Student: The target is phenylacetate-CoA oxygenase subunit PaaJ from Flavobacteriales: MVSTNLNEKEIWGWMTEVPDPEIPIINLVELGVIRAVNLKGNAVEIIITPTYTGCPAKQLFVDLISEKLVEKGINDFEVISRIHPVWTTDWLSEETKAKLLKDGISPPTVHNKKIICPHCKSYNTVLASQFGSTPCQSLYKCLECLEPFNYFKCL

The starting minibinder is: PSEYDIYEEQFKIYYEFFKEKVKKVGNKEKLRERYIERLRKNYGRRMPPRTFYRLLRKFFFRA

The two are predicted to dock like this:
Amino acid sequence: MVSTNLNEKEIWGWMTEVPDPEIPIINLVELGVIRAVNLKGNAVEIIITPTYTGCPAKQLFVDLISEKLVEKGINDFEVISRIHPVWTTDWLSEETKAKLLKDGISPPTVHNKKIICPHCKSYNTVLASQFGSTPCQSLYKCLECLEPFNYFKCL
Amino acid sequence: PSEYDIYEEQFKIYYEFFKEKVKKVGNKEKLRERYIERLRKNYGRRMPPRTFYRLLRKFFFRA
């Protein structure tokens, strides 16, 4: 699609169509990976901050964003990774945390708060493994409903 | 330990939770289906399908 009047709002909209490959119910805007959209003449600049450090994570986000821009007819663009400020779970909205909970992933909590079971909403939960299904998650056990669940670790 | 050794330990943990819960609720078939779906959702994209199915059979299905 070719637009005679490219704008940042439209590009932000396209970025919401890019799901996180590890947690696909949320998109890269909701995850806080997309930090800025800039127009430089006819060129598009996308600033990102990956959720964790490592070449595969950065390149994966760059590839997904690039594919979306090309799909939308944008061929003059640059995706720039910015490490500072580092990605933090503080960038997740309450709406996004509610999506995680609805999808069976306990959202990150503030200091010293108990971890909520996404299935029965009990706080009677314990760590089962430091390793969850992704690097950003841990495996928990609910002692009330006896269900396992993943917790999105605070970063 | 390899990444797949870590995932195998995760499948084992899920199976131990499943066994514990079956004792409490009694509907083994529905519970198994629910646990398998969670494993597929959480780990299905982390390994080749053949590996996923092998781990699933190792713990949740009789060969």

Tutor: All structures here are computed, so every effect on binding is a prediction rather than a measurement.

Student: What does E20D/K41Q/R45A do to the binder?

Tutor: It is predicted to be damaging. The shorter Asp20 keeps the salt bridge to target Lys141 but stops touching Leu146. Gln41 loses lysine's bonds to target Asp103, and Ala45 loses arginine's contacts with target Pro21 and Pro24. Any of these losses could contribute. The starting sequence remains the working design.

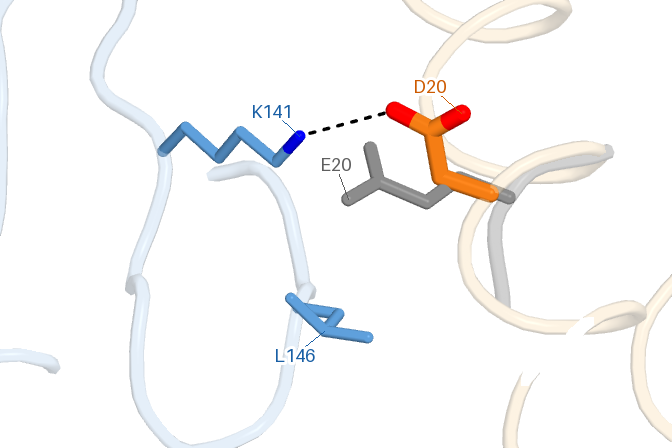
E20D beside target Lys141 and Leu146, with the old side chain gray, the new one orange and target residues blue. The close-ups each come from a single predicted structure, whose polar contacts are dashed; a bond that most other predictions lack is treated as absent in the text.

Student: And I13F/K21M/R38N?

Tutor: This mutant is predicted to be damaging, with no reliable binding arrangement, so it is dropped. Binder Ile13 rests on target Leu139, while Lys21 and Arg38 both pair with target Glu147. Removing these charges could matter, as could the bulkier Phe13, but there are no dependable new contacts to judge from.

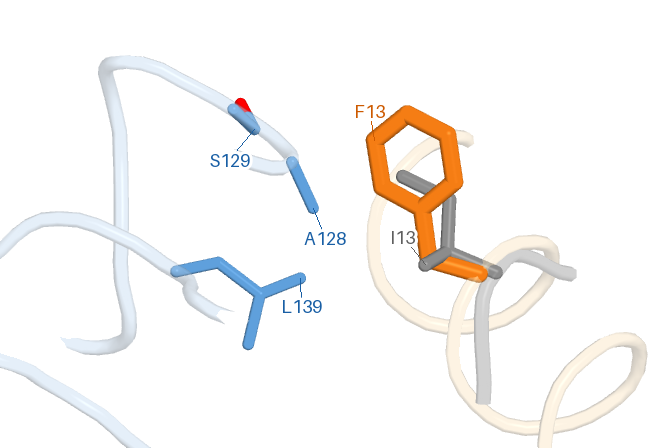
I13F with target Ala128, Ser129 and Leu139.

Student: How does K21Q/N42E fare?

Tutor: The pair is predicted to be damaging and is set aside. Gln21 still hydrogen-bonds to the backbone of target Cys145 and touches Leu146, but it cannot form lysine's salt bridge with Glu147. Glu42 turns a packing contact with target Ser133 into a hydrogen bond. Both mutations make the binder more negative, which may suit the target's acidic residues poorly.

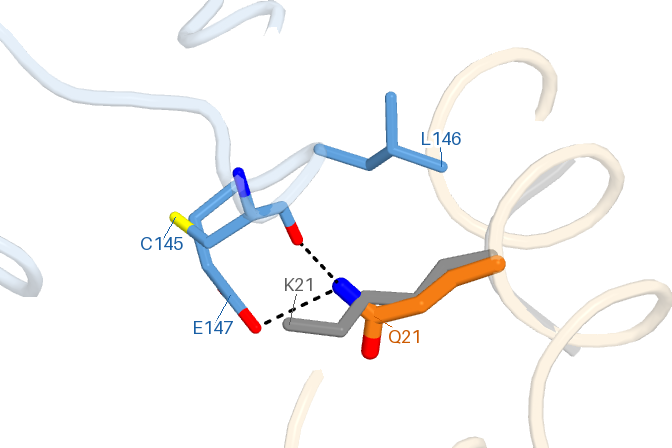
K21Q with target Cys145, Leu146 and Glu147.

Student: What about Q10L/R38I?

Tutor: These are predicted to be tolerated, leaving the working design unchanged. Leu10 trades glutamine's hydrogen bonds to target Ser129 and the Phe131 backbone for packing against Phe131. Ile38 loses arginine's contact with target His119 and salt bridge to Glu147. Neither original side chain seems indispensable, although a gain could be masking a loss.

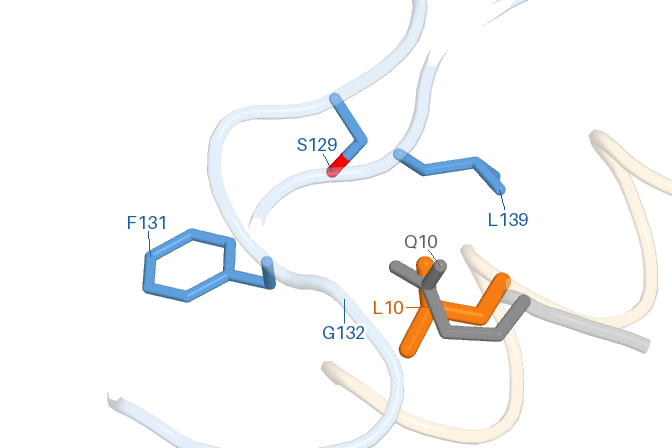
Q10L with target Ser129, Phe131, Gly132 and Leu139.

Student: What happens with Y43K?

Tutor: It too is predicted to be tolerated, and is not adopted. Tyr43 lies against target Ser133, whereas Lys43 finds no lasting partner. Binder residues 41, 45 and 46 lose hydrogen bonds to the target backbone, while the first helix gains contacts around target Ser129 to Gly132. These shifts may offset each other.

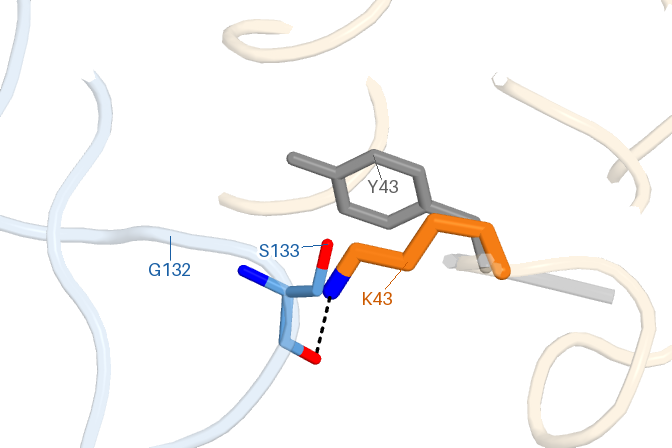
Y43K with target Gly132 and Ser133.

Student: And F17L?

Tutor: That is predicted to be advantageous, and it enters the working design. Phe17, in the binder's first helix, packs against target Lys141 and Pro148. Leu17 keeps both and adds Leu146, while binder Gln10 gains contact with target Gly132. A smaller, more flexible hydrophobic side chain probably fits this patch better than a rigid ring.

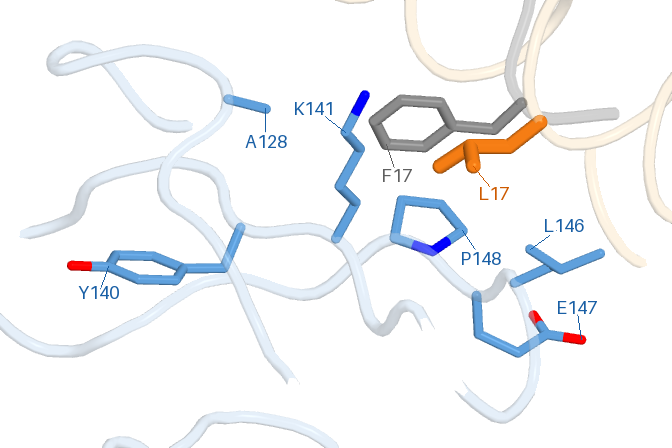
F17L with target Lys141, Leu146, Glu147 and Pro148 among the surrounding residues.

Student: What comes of K21H/R34F/Y43T?

Tutor: The prediction is severely damaging, with no trustworthy placement on the target, and the mutant is discarded. Binder Lys21 and Arg34 both form salt bridges with target Glu147, which a mostly neutral histidine and a phenylalanine are unlikely to replace. Tyr43, beside target Ser133, has already accepted another substitution, so I suspect the lost charges more.

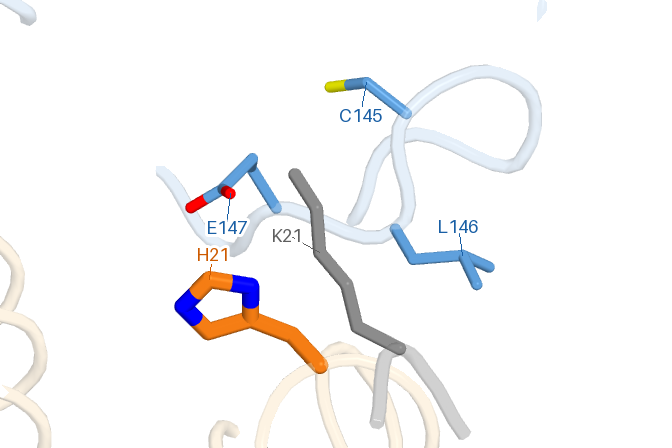
K21H laid onto the earlier design's pose, with target Cys145, Leu146 and Glu147.

Student: How about I6R/I13L/R34Y?

Tutor: Together they are predicted to be damaging, so none is kept. Arg6 gives up isoleucine's packing on target Phe131, while Leu13 preserves the contacts with target Ala128 and Leu139. Tyr34 touches and hydrogen-bonds to target Glu147 but lacks arginine's charge. Positions 6 and 34 look the likelier causes.

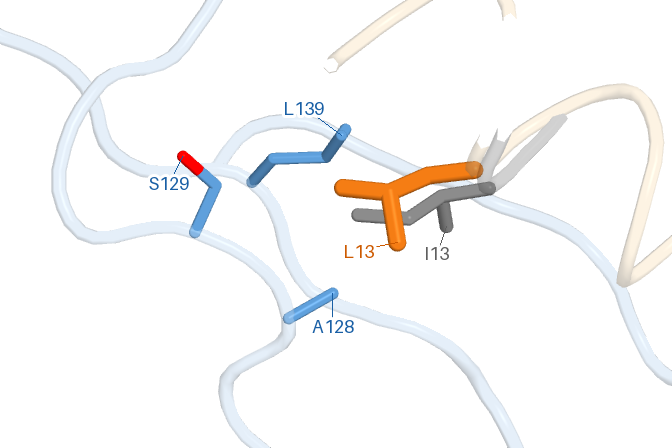
I13L with target Ala128, Ser129 and Leu139.

Student: What does K21E do alone?

Tutor: It is predicted to be severely damaging, so Lys21 stays. Glu21 loses the hydrogen bond to the target's Cys145 backbone and the salt bridge to Glu147, pairing with Lys141 instead. Further along the helix, binder Ile6 and Gln10 lose contacts with target Phe131 and Gly132, respectively. Repulsion from Glu147 may displace the helix, and a new salt bridge is no guarantee of improvement.

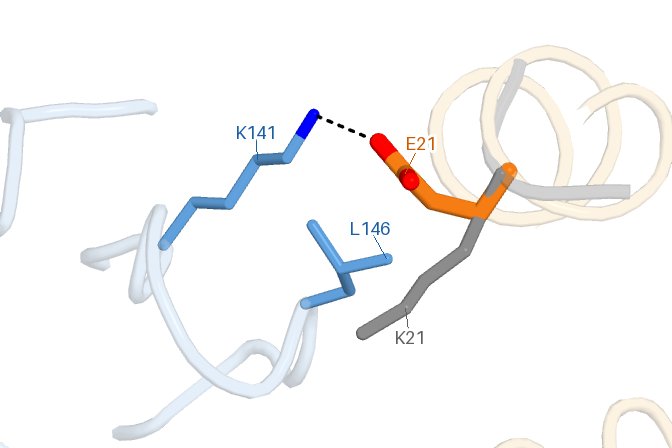
K21E with target Lys141 and Leu146, the old binder laid onto the new pose.

Student: And R45L/R46L, in the binder's loop?

Tutor: This pair is predicted to be damaging and is left behind. Leu45 loses the hydrogen bond to the backbone of target Pro21. Leu46 touches target Ser133, but without arginine's hydrogen bond to its backbone or salt bridge to Glu22. These polar partners probably offer leucine little.

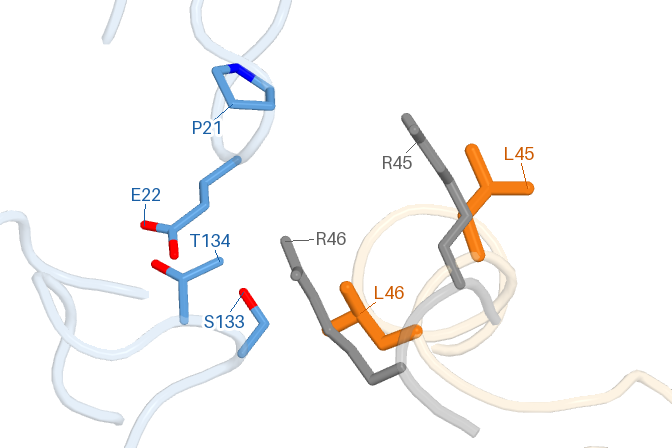
R45L/R46L with target Pro21, Glu22, Ser133 and Thr134.

Student: What is the result of K24R/R38L?

Tutor: It is predicted to be advantageous, and both mutations join the working design. Lys24 only grazes target Leu146, whereas the longer Arg24 packs against it and hydrogen-bonds to the Glu144 backbone. Leu38 gives up the salt bridge to target Glu147 and only brushes nearby residues, while binder Arg34 gains a hydrogen bond to target His119. Either mutation, or both, could supply the benefit.

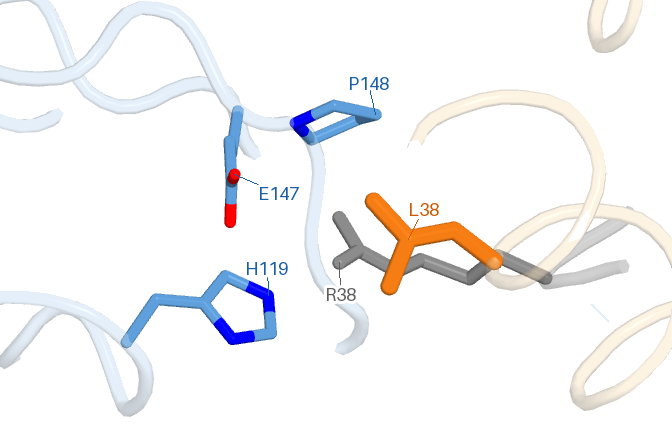
R38L with target His119, Glu147 and Pro148.

Student: What about L17V/R34K/R45E?

Tutor: These are predicted to be strongly damaging and are rejected. The shorter Val17 loses target Leu146. Lys34 keeps the salt bridge to target Glu147 but not the hydrogen bond to His119. Glu45 has no stable contact, though Arg45 now makes only faint ones. Binder Arg24 and Tyr35 also lose hydrogen bonds to the target backbone, suggesting a wider disturbance.

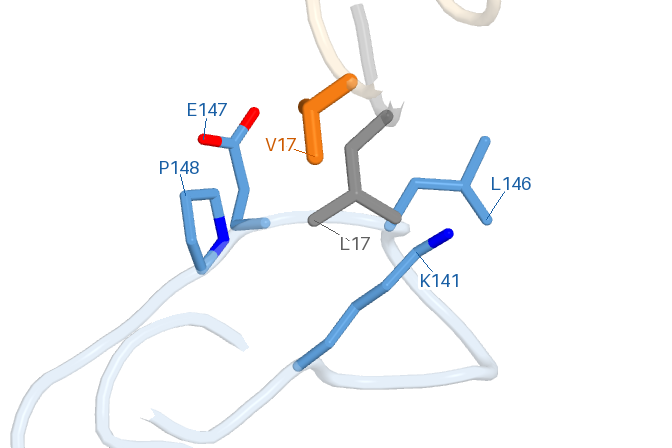
L17V with target Lys141, Leu146, Glu147 and Pro148.

Student: And L17V/E20Q/K21I?

Tutor: Again the prediction is strongly damaging, and the working design stands. Val17 keeps target Leu146 this time, so losing that contact cannot explain both results. Gln20 only skims Leu146, where Glu20 packs against it, and Ile21 cannot make lysine's hydrogen bond to the target's Cys145 backbone. Binder Arg24, Arg34 and Tyr35 also lose hydrogen bonds, though Tyr35 gains another to target Glu147. Valine's share of the harm is uncertain.

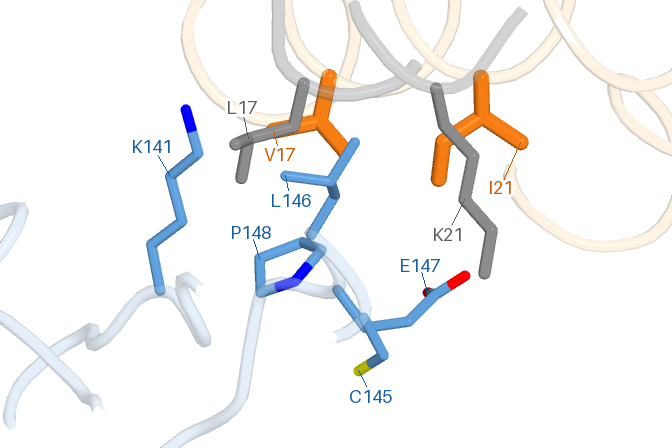
L17V/K21I with target Lys141, Cys145, Leu146, Glu147 and Pro148.

Student: How does Y14K/L17F turn out?

Tutor: It is predicted to be severely damaging, yields no credible complex and is dropped. Phe17 is compatible with a modelled complex in the starting design, so suspicion falls mainly on Y14K. Tyr14 covers target Leu139 and Pro148, and a charged lysine would probably be a poor cover for that hydrophobic surface.

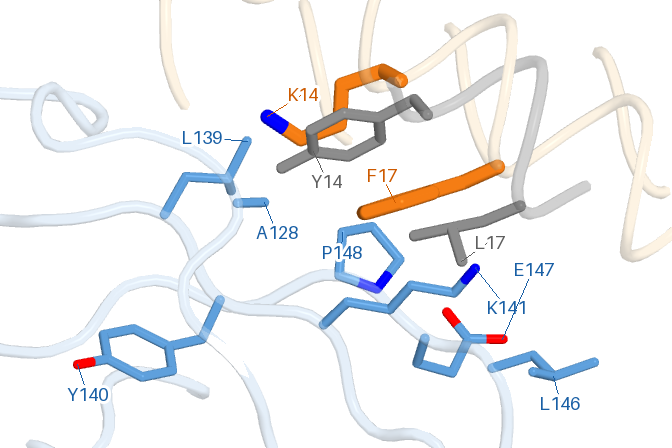
Y14K/L17F with nearby target residues, including Leu139, Lys141, Leu146 and Pro148.

Student: What about Y7W/L38I/R46N?

Tutor: The combination is predicted to be highly damaging and is not kept. Tyr7 barely reaches target Ser133, and Trp7 makes no consistent contact. Ile38, like leucine, touches the target only lightly. The clearest loss is at Asn46, which lacks arginine's contact with target Glu22 and hydrogen bond to the Ser133 backbone. The contacts do not fully explain so large an effect.

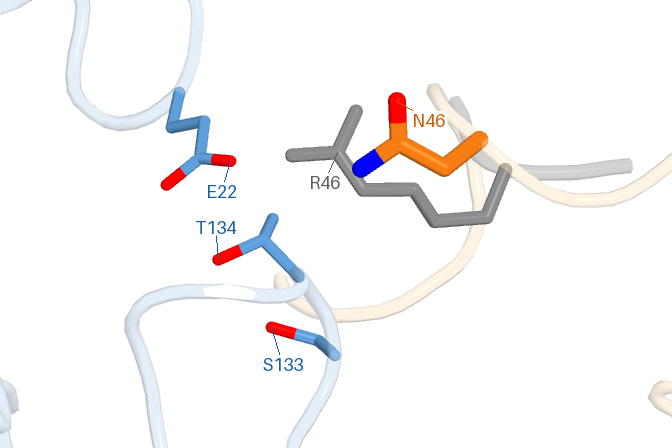
R46N with target Glu22, Ser133 and Thr134.

Student: And N42Y/R46E?

Tutor: This is predicted to be damaging, so both original residues stay. Asn42 has only faint contacts, while Tyr42 hydrogen-bonds to the backbone of target Asp103 and Gly104. However, Glu46 loses arginine's hold on target Glu22 and Ser133. As with leucine and asparagine there, the missing long, positive side chain may be the problem.

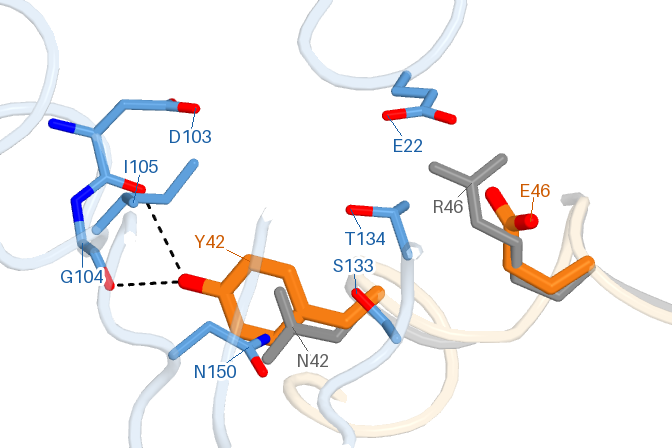
N42Y/R46E with nearby target residues, including Glu22, Asp103, Gly104 and Ser133.

Student: What does Q10N/Y35F/R54E do?

Tutor: It is predicted to be advantageous and becomes the working design. Asn10 retains the hydrogen bond to the target's Phe131 backbone and the packing on Leu139. Phe35 loses tyrosine's hydrogen bond to the target's Leu146 backbone but still lies against Glu147 and Pro148. Position 54, in the third helix, has no lasting contact before or after. Binder Leu17 gains target Glu147 and Leu38 settles against Pro148, so closer packing may help, though no single mutation can be credited.

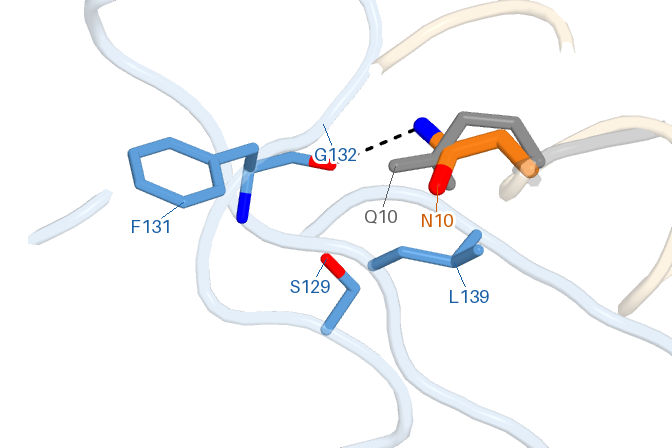
Q10N with target Ser129, Phe131, Gly132 and Leu139.

Student: Which design is best overall?

Tutor: The one carrying Q10N/F17L/K24R/Y35F/R38L/R54E, which has a confidently modelled interface and is predicted to be strongly advantageous over the start: PSEYDIYEENFKIYYELFKEKVKRVGNKEKLRERFIELLRKNYGRRMPPRTFYELLRKFFFRA

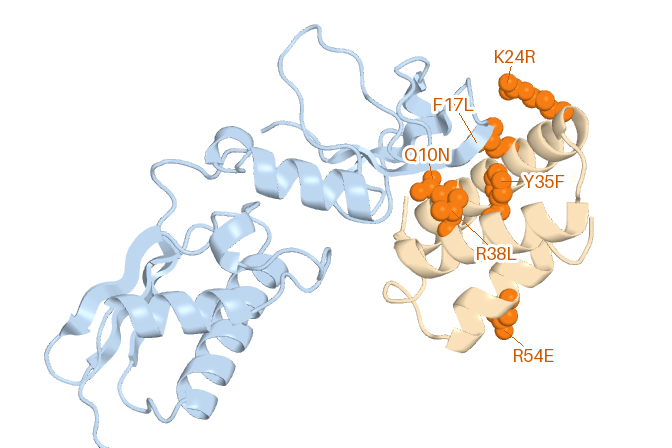
The final complex, with the target pale blue, the binder pale orange and side chains that differ from the start as orange spheres.

Student: So what does this target want from a binder?

Tutor: The predictions favor hydrophobic cover over target Ala128, Leu139, Leu146 and Pro148, supplied by binder Ile13, Tyr14, Leu17, Phe35 and Leu38, with Ile6 on target Phe131. Leucine at 17 is the only improvement shown by a single mutation.

Around that patch, they favor long, positive binder side chains: Lys21 and Arg34 at target Glu147, Arg24 at the Glu144 backbone, Lys41 at Asp103, and Arg46 at Glu22 and Ser133. Binder positions 10, 38 and 43 look more permissive.

Above all, they argue against a negative charge at binder position 21. With less certainty, since those mutations come in groups, they also discourage replacing Arg34 or Arg46, putting a charge at 6 or 14, and shortening Leu17 to valine.